The target is pyridoxine/pyridoxamine 5'-phosphate oxidase.

Target sequence: MDISKLRKKYEEEGIDSATALGDPIEQFKIWYVQAKEAVIPEPDAAVIASVNEEEYPSSRFVLVRKVDGDGFVFFTNYRSDKATSFALSPKVSLTFGWLPLHRQIRIHGLVEVATEKESDEYFSQRPRGHQIGAWASPQGQVIQDRKTLEGRYKEISERFGDGPIPRPEHWGGYRIRPTMVEFWQGRPDRLHDRLRYTRGSDGWLIQRLAP

Starting binder, the first parent sequence: HHMTNAEIVKLLIQQLYKAVRDGDIKEARRLLEELQERDPAQFEYHKAHLAIIYDENVEVYFLLSEF

A model of the two together, with the target as the first chain:
């Protein structure tokens, strides 16, 4: 089914509290499968926003590679500017834009460092070239030129040979534990559906919001 | 069955993102070359999108710098 037919289907169906799943993570997973079915390029991509040490909002794309009952996980360099911001202020947002389906998902949550086990497990499954690259890149640091980076890549590749490549200490995961998740679905009548989940003491409160 | 150019371009894009995710740089390069030939505007868009979303990935950095 092409993207125009899928978009029309989802616009006609909308989203409603009576039929949506009670757990917003499970509802997210349904929409994620549908984004993949629509062949949205890299549906894992999201904008994460944080508050930096100067108290400015700061945002950038990340790839959310794991979603489970405890939230949303992405992997990055722990020495990056975003990681510094997380240590100072753990309140973050994620925004997914699946615009070809007229969909947006907004998430508020608290960010924490993923476990060493989680980070090791994910790293070990990465393509070997990506593993070498994680060791080679001094992300955010000044380098002389591309040949310097190529030299570092080659040195790392030779260091590990054909053997397993362990996770570098500066590379790993962050987990975002959601406190709010909002699903936005465009409709043919331009009265889009907004369904907001808010974390309560015993689960999730689901509310339909005005456009 | 006779695929249109637009249908072929959509398939190339799908295959490109999978190849990049899987670390299959040889296949990713082949797909970028074919996309560039068939639809330069889509090529430029997806080159930029990959550069942004994989900005921490050295192997993707090397790949895209060839173009």
């Amino acid at each position: 089914m092409d993207i125009s037919k899928l978009r029309k289907k989802y616009e006609e169906e909308g989203i409603d509290s009576a039929t949506a799943l009670g757990d917003p993570i499970e509802q997210f997973k349904i929409w994620y499968v549908q984004a993949k079915e629509a062949v949205i390029p890299e549906p894992d991509a999201a904008v994460i926003a944080s508050v930096n040490e100067e108290e400015y909002p700061s945002s950038r794309f990340v790839l959310v590679r794991k979603v489970d009952g405890d939230g949303f996980v992405f992997f990055t360099n722990y020495r990056s500017d975003k990681a510094t911001s997380f240590a100072l202020s753990p309140k973050v947002s994620l925004t997914f834009g699946w615009l070809p389906l007229h969909r947006q998902i907004r998430i508020h949550g608290l960010v924490e460092v993923a476990t060493e086990k989680e980070s090791d497990e994910y790293f070990s499954q990465r393509p070997r070239g990506h593993q070498i690259g994680a060791w080679a890149s001094p992300q955010g640091q000044v380098i002389q030129d591309r040949k310097t980076l190529e030299g570092r890549y080659k040195e790392i590749s030779e260091r590990f040979g054909d053997g397993p490549i362990p996770r570098p200490e500066h590379w790993g995961g962050y987990r975002i534990r959601p406190t709010m998740v909002e699903f936005w679905q465009g409709r043919p009548d331009r009265l889009h559906d907004r369904l907001r989940y808010t974390r309560g003491s015993d689960g999730w409160l689901i509310q339909r919001l005005a456009p | 069955h006779h695929m249109t150019n637009a249908e072929i371009v959509k398939l190339l894009i799908q295959q490109l993102y999978k190849a990049v995710r899987d670390g299959d740089i040889k296949e990713a390069r082949r797909l970028l070359e074919e996309l560039q030939e068939r639809d330069p505007a889509q090529f430029e868009y997806h080159k930029a999108h990959l550069a942004i979303i994989y900005d921490e990935n050295v192997e993707v950095y090397f790949l895209l710098s060839e173009f």

All structures and all verdicts below are computed from modelled interfaces; none has been measured in an experiment.

## F62A

What happens when F62, on the binder's helix 4, is cut back to alanine? The change is disfavored by the calculation, and the parent sequence stays as it was. F62 lies against the target's R146, L149, E150 and Y153, while A62 has no steady contact with the target. The binder's S65 also loses its hydrogen bond to R146. Probably the small methyl group leaves too little nonpolar surface to cover this patch.

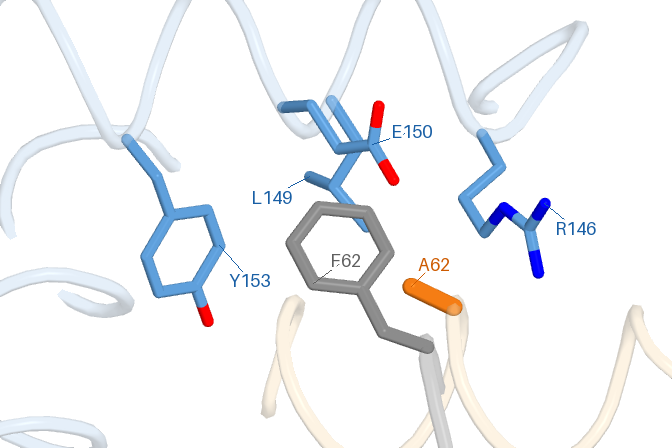
Close-up of F62A, with the old side chain gray, the new one orange and the target's R146, L149, E150 and Y153 in blue. Dashes in these pictures mark polar contacts in a single prediction; the text goes by what most predictions agree on, which may be fewer bonds.

## Y17R and E56R

Can the binder carry arginine at two places at once, Y17 on helix 1 and E56 in the loop before helix 4? This pair is strongly disfavored, so neither change is kept. In the parent sequence, Y17 rests on the target's P41 and E42, while E56 hydrogen-bonds to T76, touches Q139 and forms a salt bridge with K82. The model gives the variant no reliable placement, so its new contacts can't be read. E56R does put a positive charge where a negative one faced K82, a likely problem, but the pair doesn't show which change costs more.

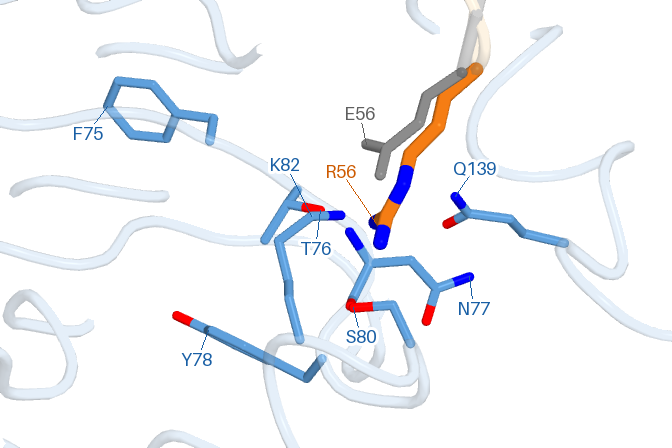
Close-up of E56R, laid onto the earlier design's pose, near the target's T76, K82 and Q139.

## E59R

Does E59, near the start of helix 4, tolerate a reversal of charge? The calculation disfavors it, and E59 remains. The glutamate touches the target's G129 and H130 and hydrogen-bonds to Y153. R59 keeps the bond to Y153 and the contact with G129 but leaves H130. Elsewhere, the backbone of the binder's V20 gains a hydrogen bond to H130, and Y54 now touches E42. These contacts don't clearly explain the result; the lost negative charge may matter.

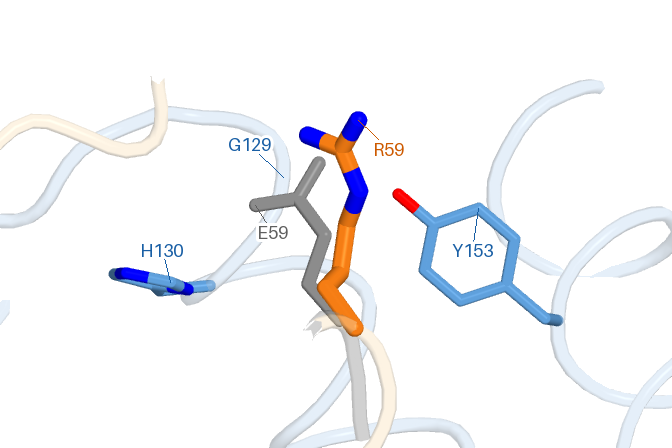
Close-up of E59R beside the target's G129, H130 and Y153.

## I52F

On helix 3, would an aromatic ring serve better than isoleucine at position 52? The swap is disfavored, and I52 is retained. The isoleucine sits against the target's F61, whereas the phenylalanine only grazes it, even though the binder's Y54 picks up a contact with E42. The larger ring perhaps fits less well here than the compact isoleucine.

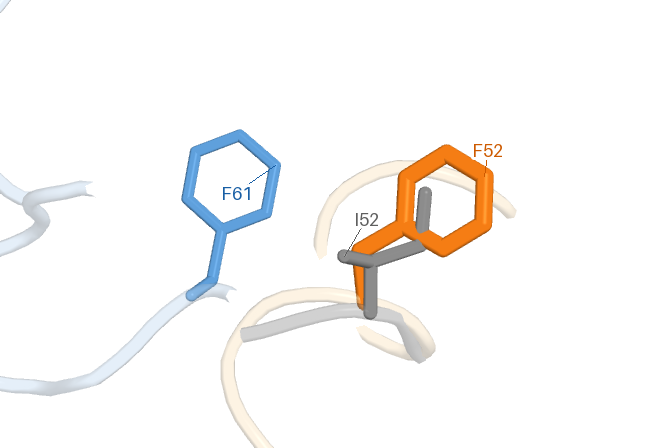
Close-up of I52F next to the target's F61.

## F62Y

If F62 keeps its ring but gains a hydroxyl, does the helix 4 contact improve? No: F62Y is disfavored, and the parent sequence is unchanged. Y62 still touches the target's L149, E150 and Y153, and its side chain adds hydrogen bonds to the backbone of L149 and E150, but contact with R146 is gone. One inference is that the added polar group costs more at this largely nonpolar contact than the new bonds return.

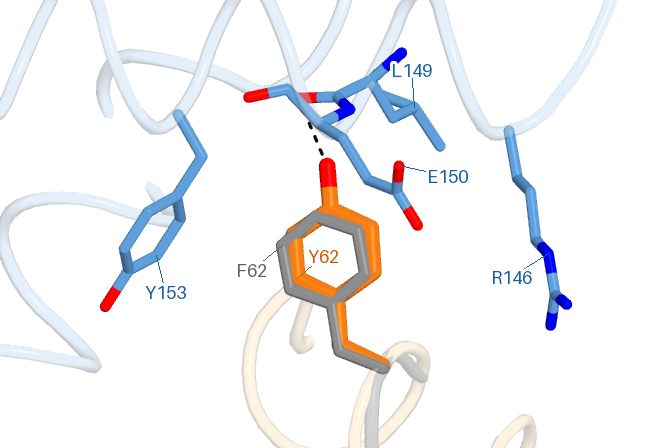
Close-up of F62Y with the target's R146, L149, E150 and Y153.

## R21Y and E59S

What if two charged residues, R21 on helix 1 and E59 on helix 4, both become small or neutral polar ones? Together these changes are disfavored, and both originals stay. R21 forms salt bridges with the target's E42 and D44, although R65, another positive charge, is close by. Y21 gives up those salt bridges and lies on R65. S59 keeps a hydrogen bond to Y153 and adds one to the backbone of G129, but no longer touches H130. Y54 and V58 of the binder gain contacts with E42 and Y153. Lost charge pairing at R21 is a plausible cause, though the share of each change is unknown.

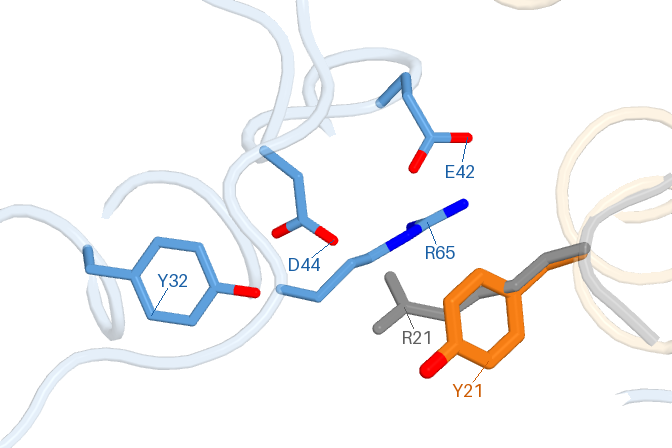
Close-up of R21Y near the target's E42, D44 and R65.

## F62L

How does leucine, nonpolar but without a ring, do at position 62? The calculation favors F62L, and L62 is carried forward in the new parent sequence. Where F62 reached R146, L149, E150 and Y153 on the target, L62 is seen against only E150 and Y153, while the binder's E59 gains a hydrogen bond to the backbone of H130. The contact list alone would not predict this gain. Perhaps leucine's size and flexibility simply suit the spot.

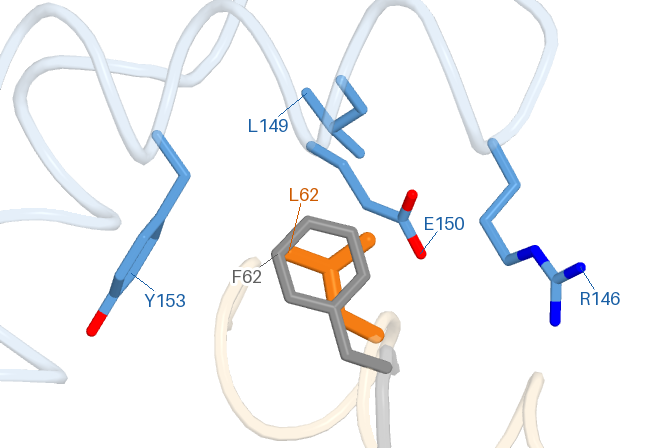
Close-up of F62L with the target's R146, L149, E150 and Y153.

## R21Y and L62K

With L62 now in place, what follows from changing it to lysine while R21 becomes tyrosine? The combination is strongly disfavored, and the parent sequence keeps R21 and L62. R21 pairs with the target's E42 and D44, and L62 lies on E150 and Y153. The variant has no dependable modelled position, so nothing can be said of its contacts. Putting a charge in place of a nonpolar side chain at 62 may hurt, as may losing the charge at 21, but the two effects can't be separated.

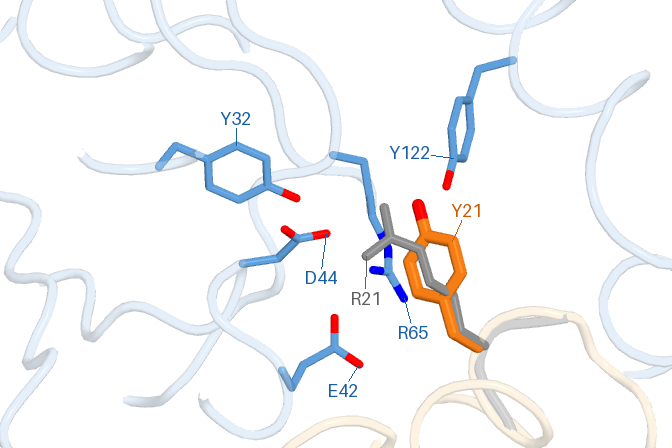
Close-up of R21Y, laid onto the earlier design's pose, near the target's E42, D44 and R65.

## I52P, E56S and E59R

Can helix 3, the loop and the start of helix 4 all change at once, with proline at 52, serine at 56 and arginine at 59? The triple change is strongly disfavored, and none of it is adopted. The parent sequence has I52 on the target's F61, E56 bonded to T76 and K82, and E59 bonded to Y153 and the backbone of H130. No pose of the variant can be trusted. Proline tends to disrupt helices, which is a likely contributor, but the blame can't be divided.

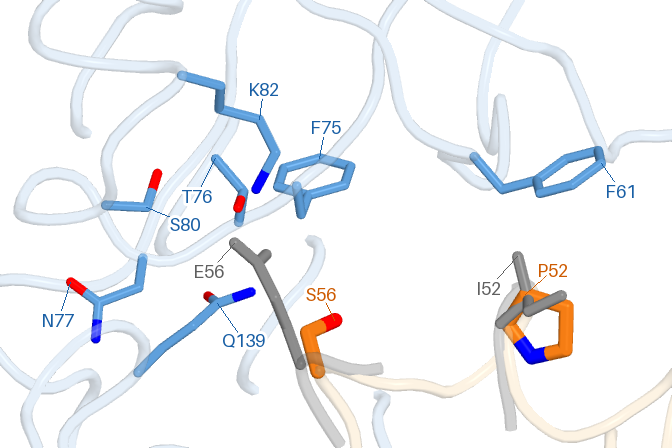
Close-up of I52P and E56S near the target's F61, T76 and K82.

## G23W and S65D

What do a large aromatic residue at G23, in the loop after helix 1, and an acid at S65, near the end of helix 4, do together? The pair is favored, and W23 and D65 both join the parent sequence. G23 scarcely meets the target, whereas W23 covers P127, G129 and H130. S65 already touches R146; D65 adds a salt bridge to it. The binder's Y54 loses a hydrogen bond to E42 and N57 loses its contacts with H130, while L62 now reaches R146. Added aromatic surface and paired charge both fit the result, without showing which counts for more.

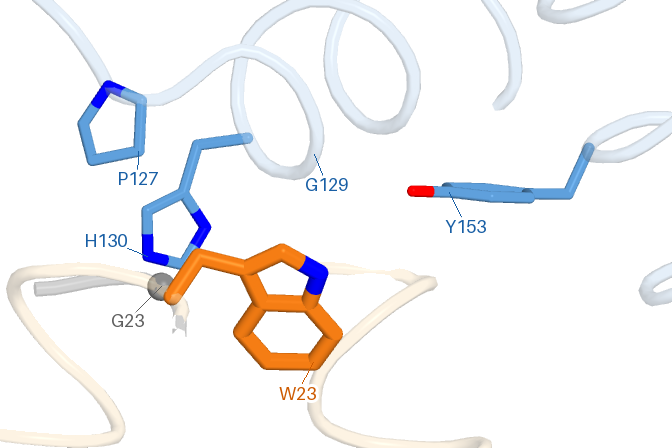
Close-up of G23W beside the target's P127, G129 and H130.

## Y17T and E56P

Do helix 1 and the loop accept threonine at Y17 and proline at E56? This variant is strongly disfavored, and Y17 and E56 remain. Y17 covers the target's P41 and E42, and E56 holds T76 and K82 through a hydrogen bond and a salt bridge. The variant's placement is too uncertain to read. Proline can't supply the negative charge that pairs with K82, a probable part of the loss, though Y17T may contribute too.

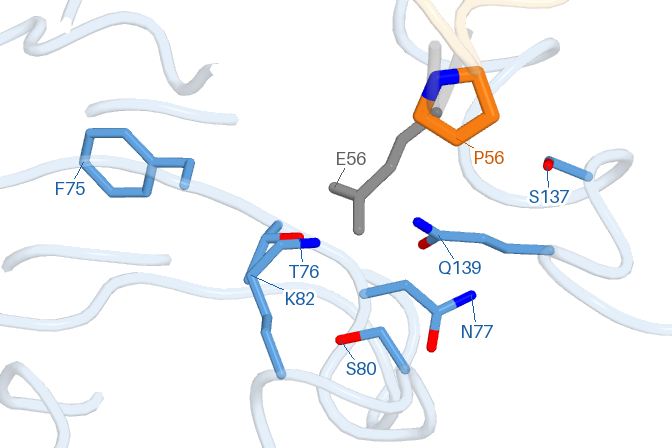
Close-up of E56P near the target's T76, K82 and Q139.

## Y54G and L62S

How much can be trimmed from Y54 on helix 3 and L62 on helix 4? Trimming both is strongly disfavored, and the parent sequence stands. Y54 lies on the target's L63 and hydrogen-bonds to R65; L62 covers R146, L149 and E150. The variant yields no pose worth interpreting. Glycine has no side chain and serine is small and polar, so lost nonpolar surface is a reasonable guess, with neither change singled out.

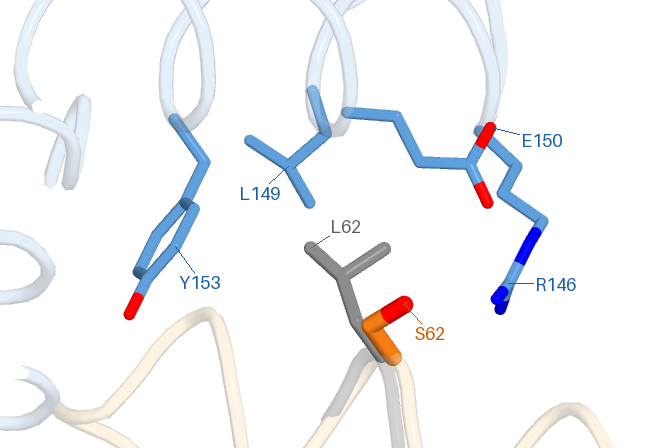
Close-up of L62S, laid onto the earlier design's pose, near the target's R146, L149, E150 and Y153.

## I53W

Is there room for tryptophan at I53, on helix 3? The calculation strongly disfavors it, and I53 is kept. The isoleucine touches the target's E42, F61 and L63; W53 holds E42 and F61, gains A45 and loses L63. Elsewhere the binder's R21 loses its salt bridge with D44, and the backbones of V20 and R21 lose hydrogen bonds to H130, despite new bonds from Y54, E56 and E59. The bulky side chain probably disturbs the fit around it.

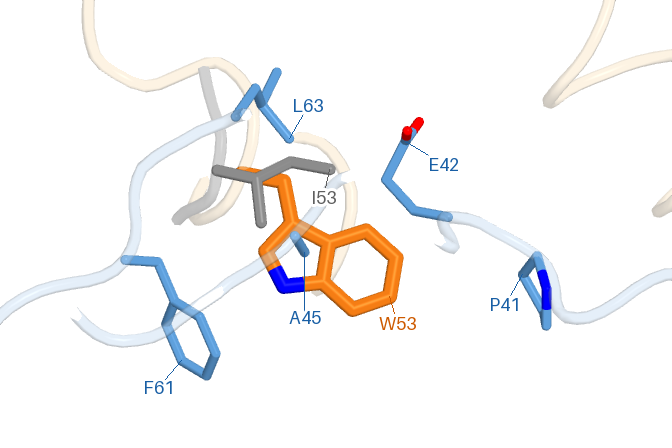
Close-up of I53W with the target's E42, A45, F61 and L63.

## Q14E, W23G and V60F

What if W23 goes back to glycine while Q14 on helix 1 becomes glutamate and V60 on helix 4 becomes phenylalanine? The three changes are strongly disfavored together, and the parent sequence keeps W23. E14 still touches the target's V39, and F60 finds no lasting contact. G23 gives up most of the surface W23 laid over P127, G129 and H130. Backbone hydrogen bonds from V20 and R21 to H130 also vanish. Losing the large aromatic surface is a likely factor, not an isolated one.

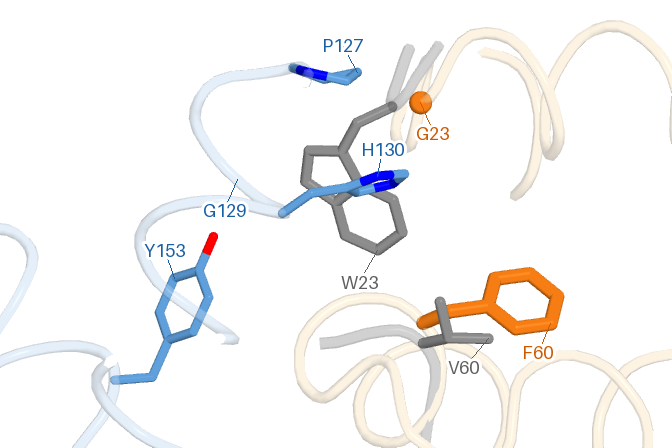
Close-up of W23G and V60F near the target's P127, G129 and H130.

## K10L, Q36R and H49F

Three residues without target contacts change next: K10 on helix 1 to leucine, Q36 on helix 2 to arginine, and H49 on helix 3 to phenylalanine. Does the interface gain? The set is favored, and all three enter the parent sequence. L10 now touches the target's I3, and F49 lies on A45 and F61, while R36 still meets nothing. The binder's L11 also reaches I3 and V39, though E7 comes near D2, a like charge. New nonpolar contact is the probable source of the gain, shared in unknown proportion.

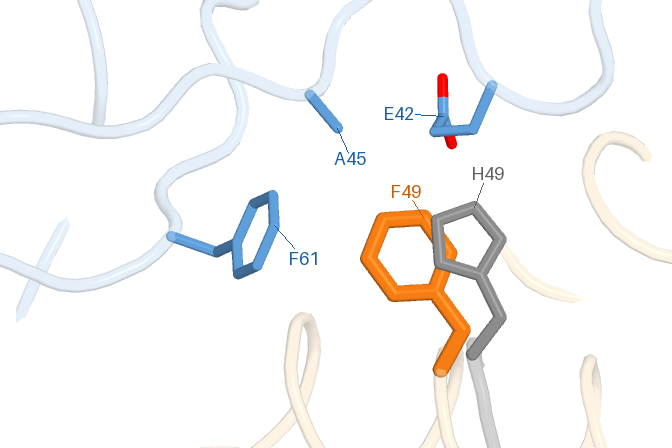
Close-up of H49F against the target's A45 and F61.

## L11E, F49R and L62F

Can charge replace nonpolar surface at L11 on helix 1 and F49 on helix 3, with phenylalanine back at position 62? This variant is strongly disfavored, and L11, F49 and L62 stay. E11 drops the target's I3 and V39. R49 trades A45 and F61 for a hydrogen bond to the backbone of P41. F62 touches R146, L149, E150 and Y153, so lost contact there is not the trouble. Charge replacing nonpolar contact is the likelier cause, though the changes came together.

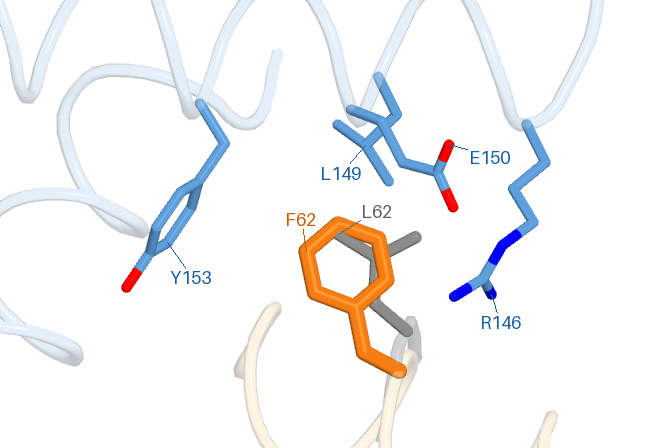
Close-up of L62F with the target's R146, L149, E150 and Y153.

## E56R

And if arginine replaces E56 in the loop with nothing else altered? The single change is strongly disfavored, and E56 stays. The glutamate's side chain hydrogen-bonds to the target's T76 and the backbone of N77 and pairs with K82. R56 loses all of these and sets a like charge near K82, keeping only its own backbone bond to S137 and a new contact with Q139. Repulsion in place of a salt bridge is the natural inference.

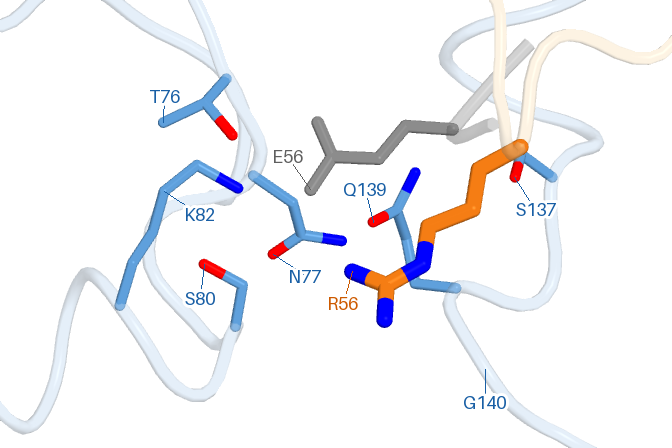
Close-up of E56R near the target's T76, N77, K82, S137 and Q139.

## What this target wants

The best design is therefore the parent sequence that E56R failed to displace. It carries K10L, G23W, Q36R, H49F, F62L and S65D, and is strongly favored over the starting binder.

Final binder: HHMTNAEIVLLLIQQLYKAVRDWDIKEARRLLEELRERDPAQFEYHKAFLAIIYDENVEVYLLLDEF

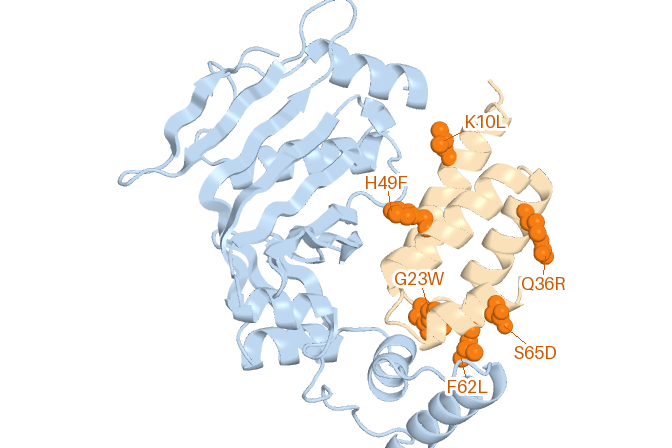
The whole final complex, target pale blue and binder pale orange, with side chains that differ from the start shown as orange spheres.

The predictions favor a binder that keeps an acid at position 56, facing the target's K82 and T76; E56R alone makes this the clearest lesson. Helix 3 should offer compact nonpolar side chains at 52 and 53, toward F61 and L63, since phenylalanine and tryptophan there are each disfavored alone. At 62, leucine is preferred to alanine, tyrosine and the original phenylalanine. Glutamate at 59 beats arginine.

Other lessons are less certain because the changes came in groups. Tryptophan at 23, over P127, G129 and H130, and aspartate at 65, paired with R146, look helpful, as do nonpolar residues at 10, 11 and 49, near I3, V39, A45 and F61. Y17, R21 and Y54 are best left alone, though none was changed singly. What the predictions advise against is positive charge near K82, oversized side chains at 52 and 53, and polar or charged replacements where the binder meets nonpolar surface.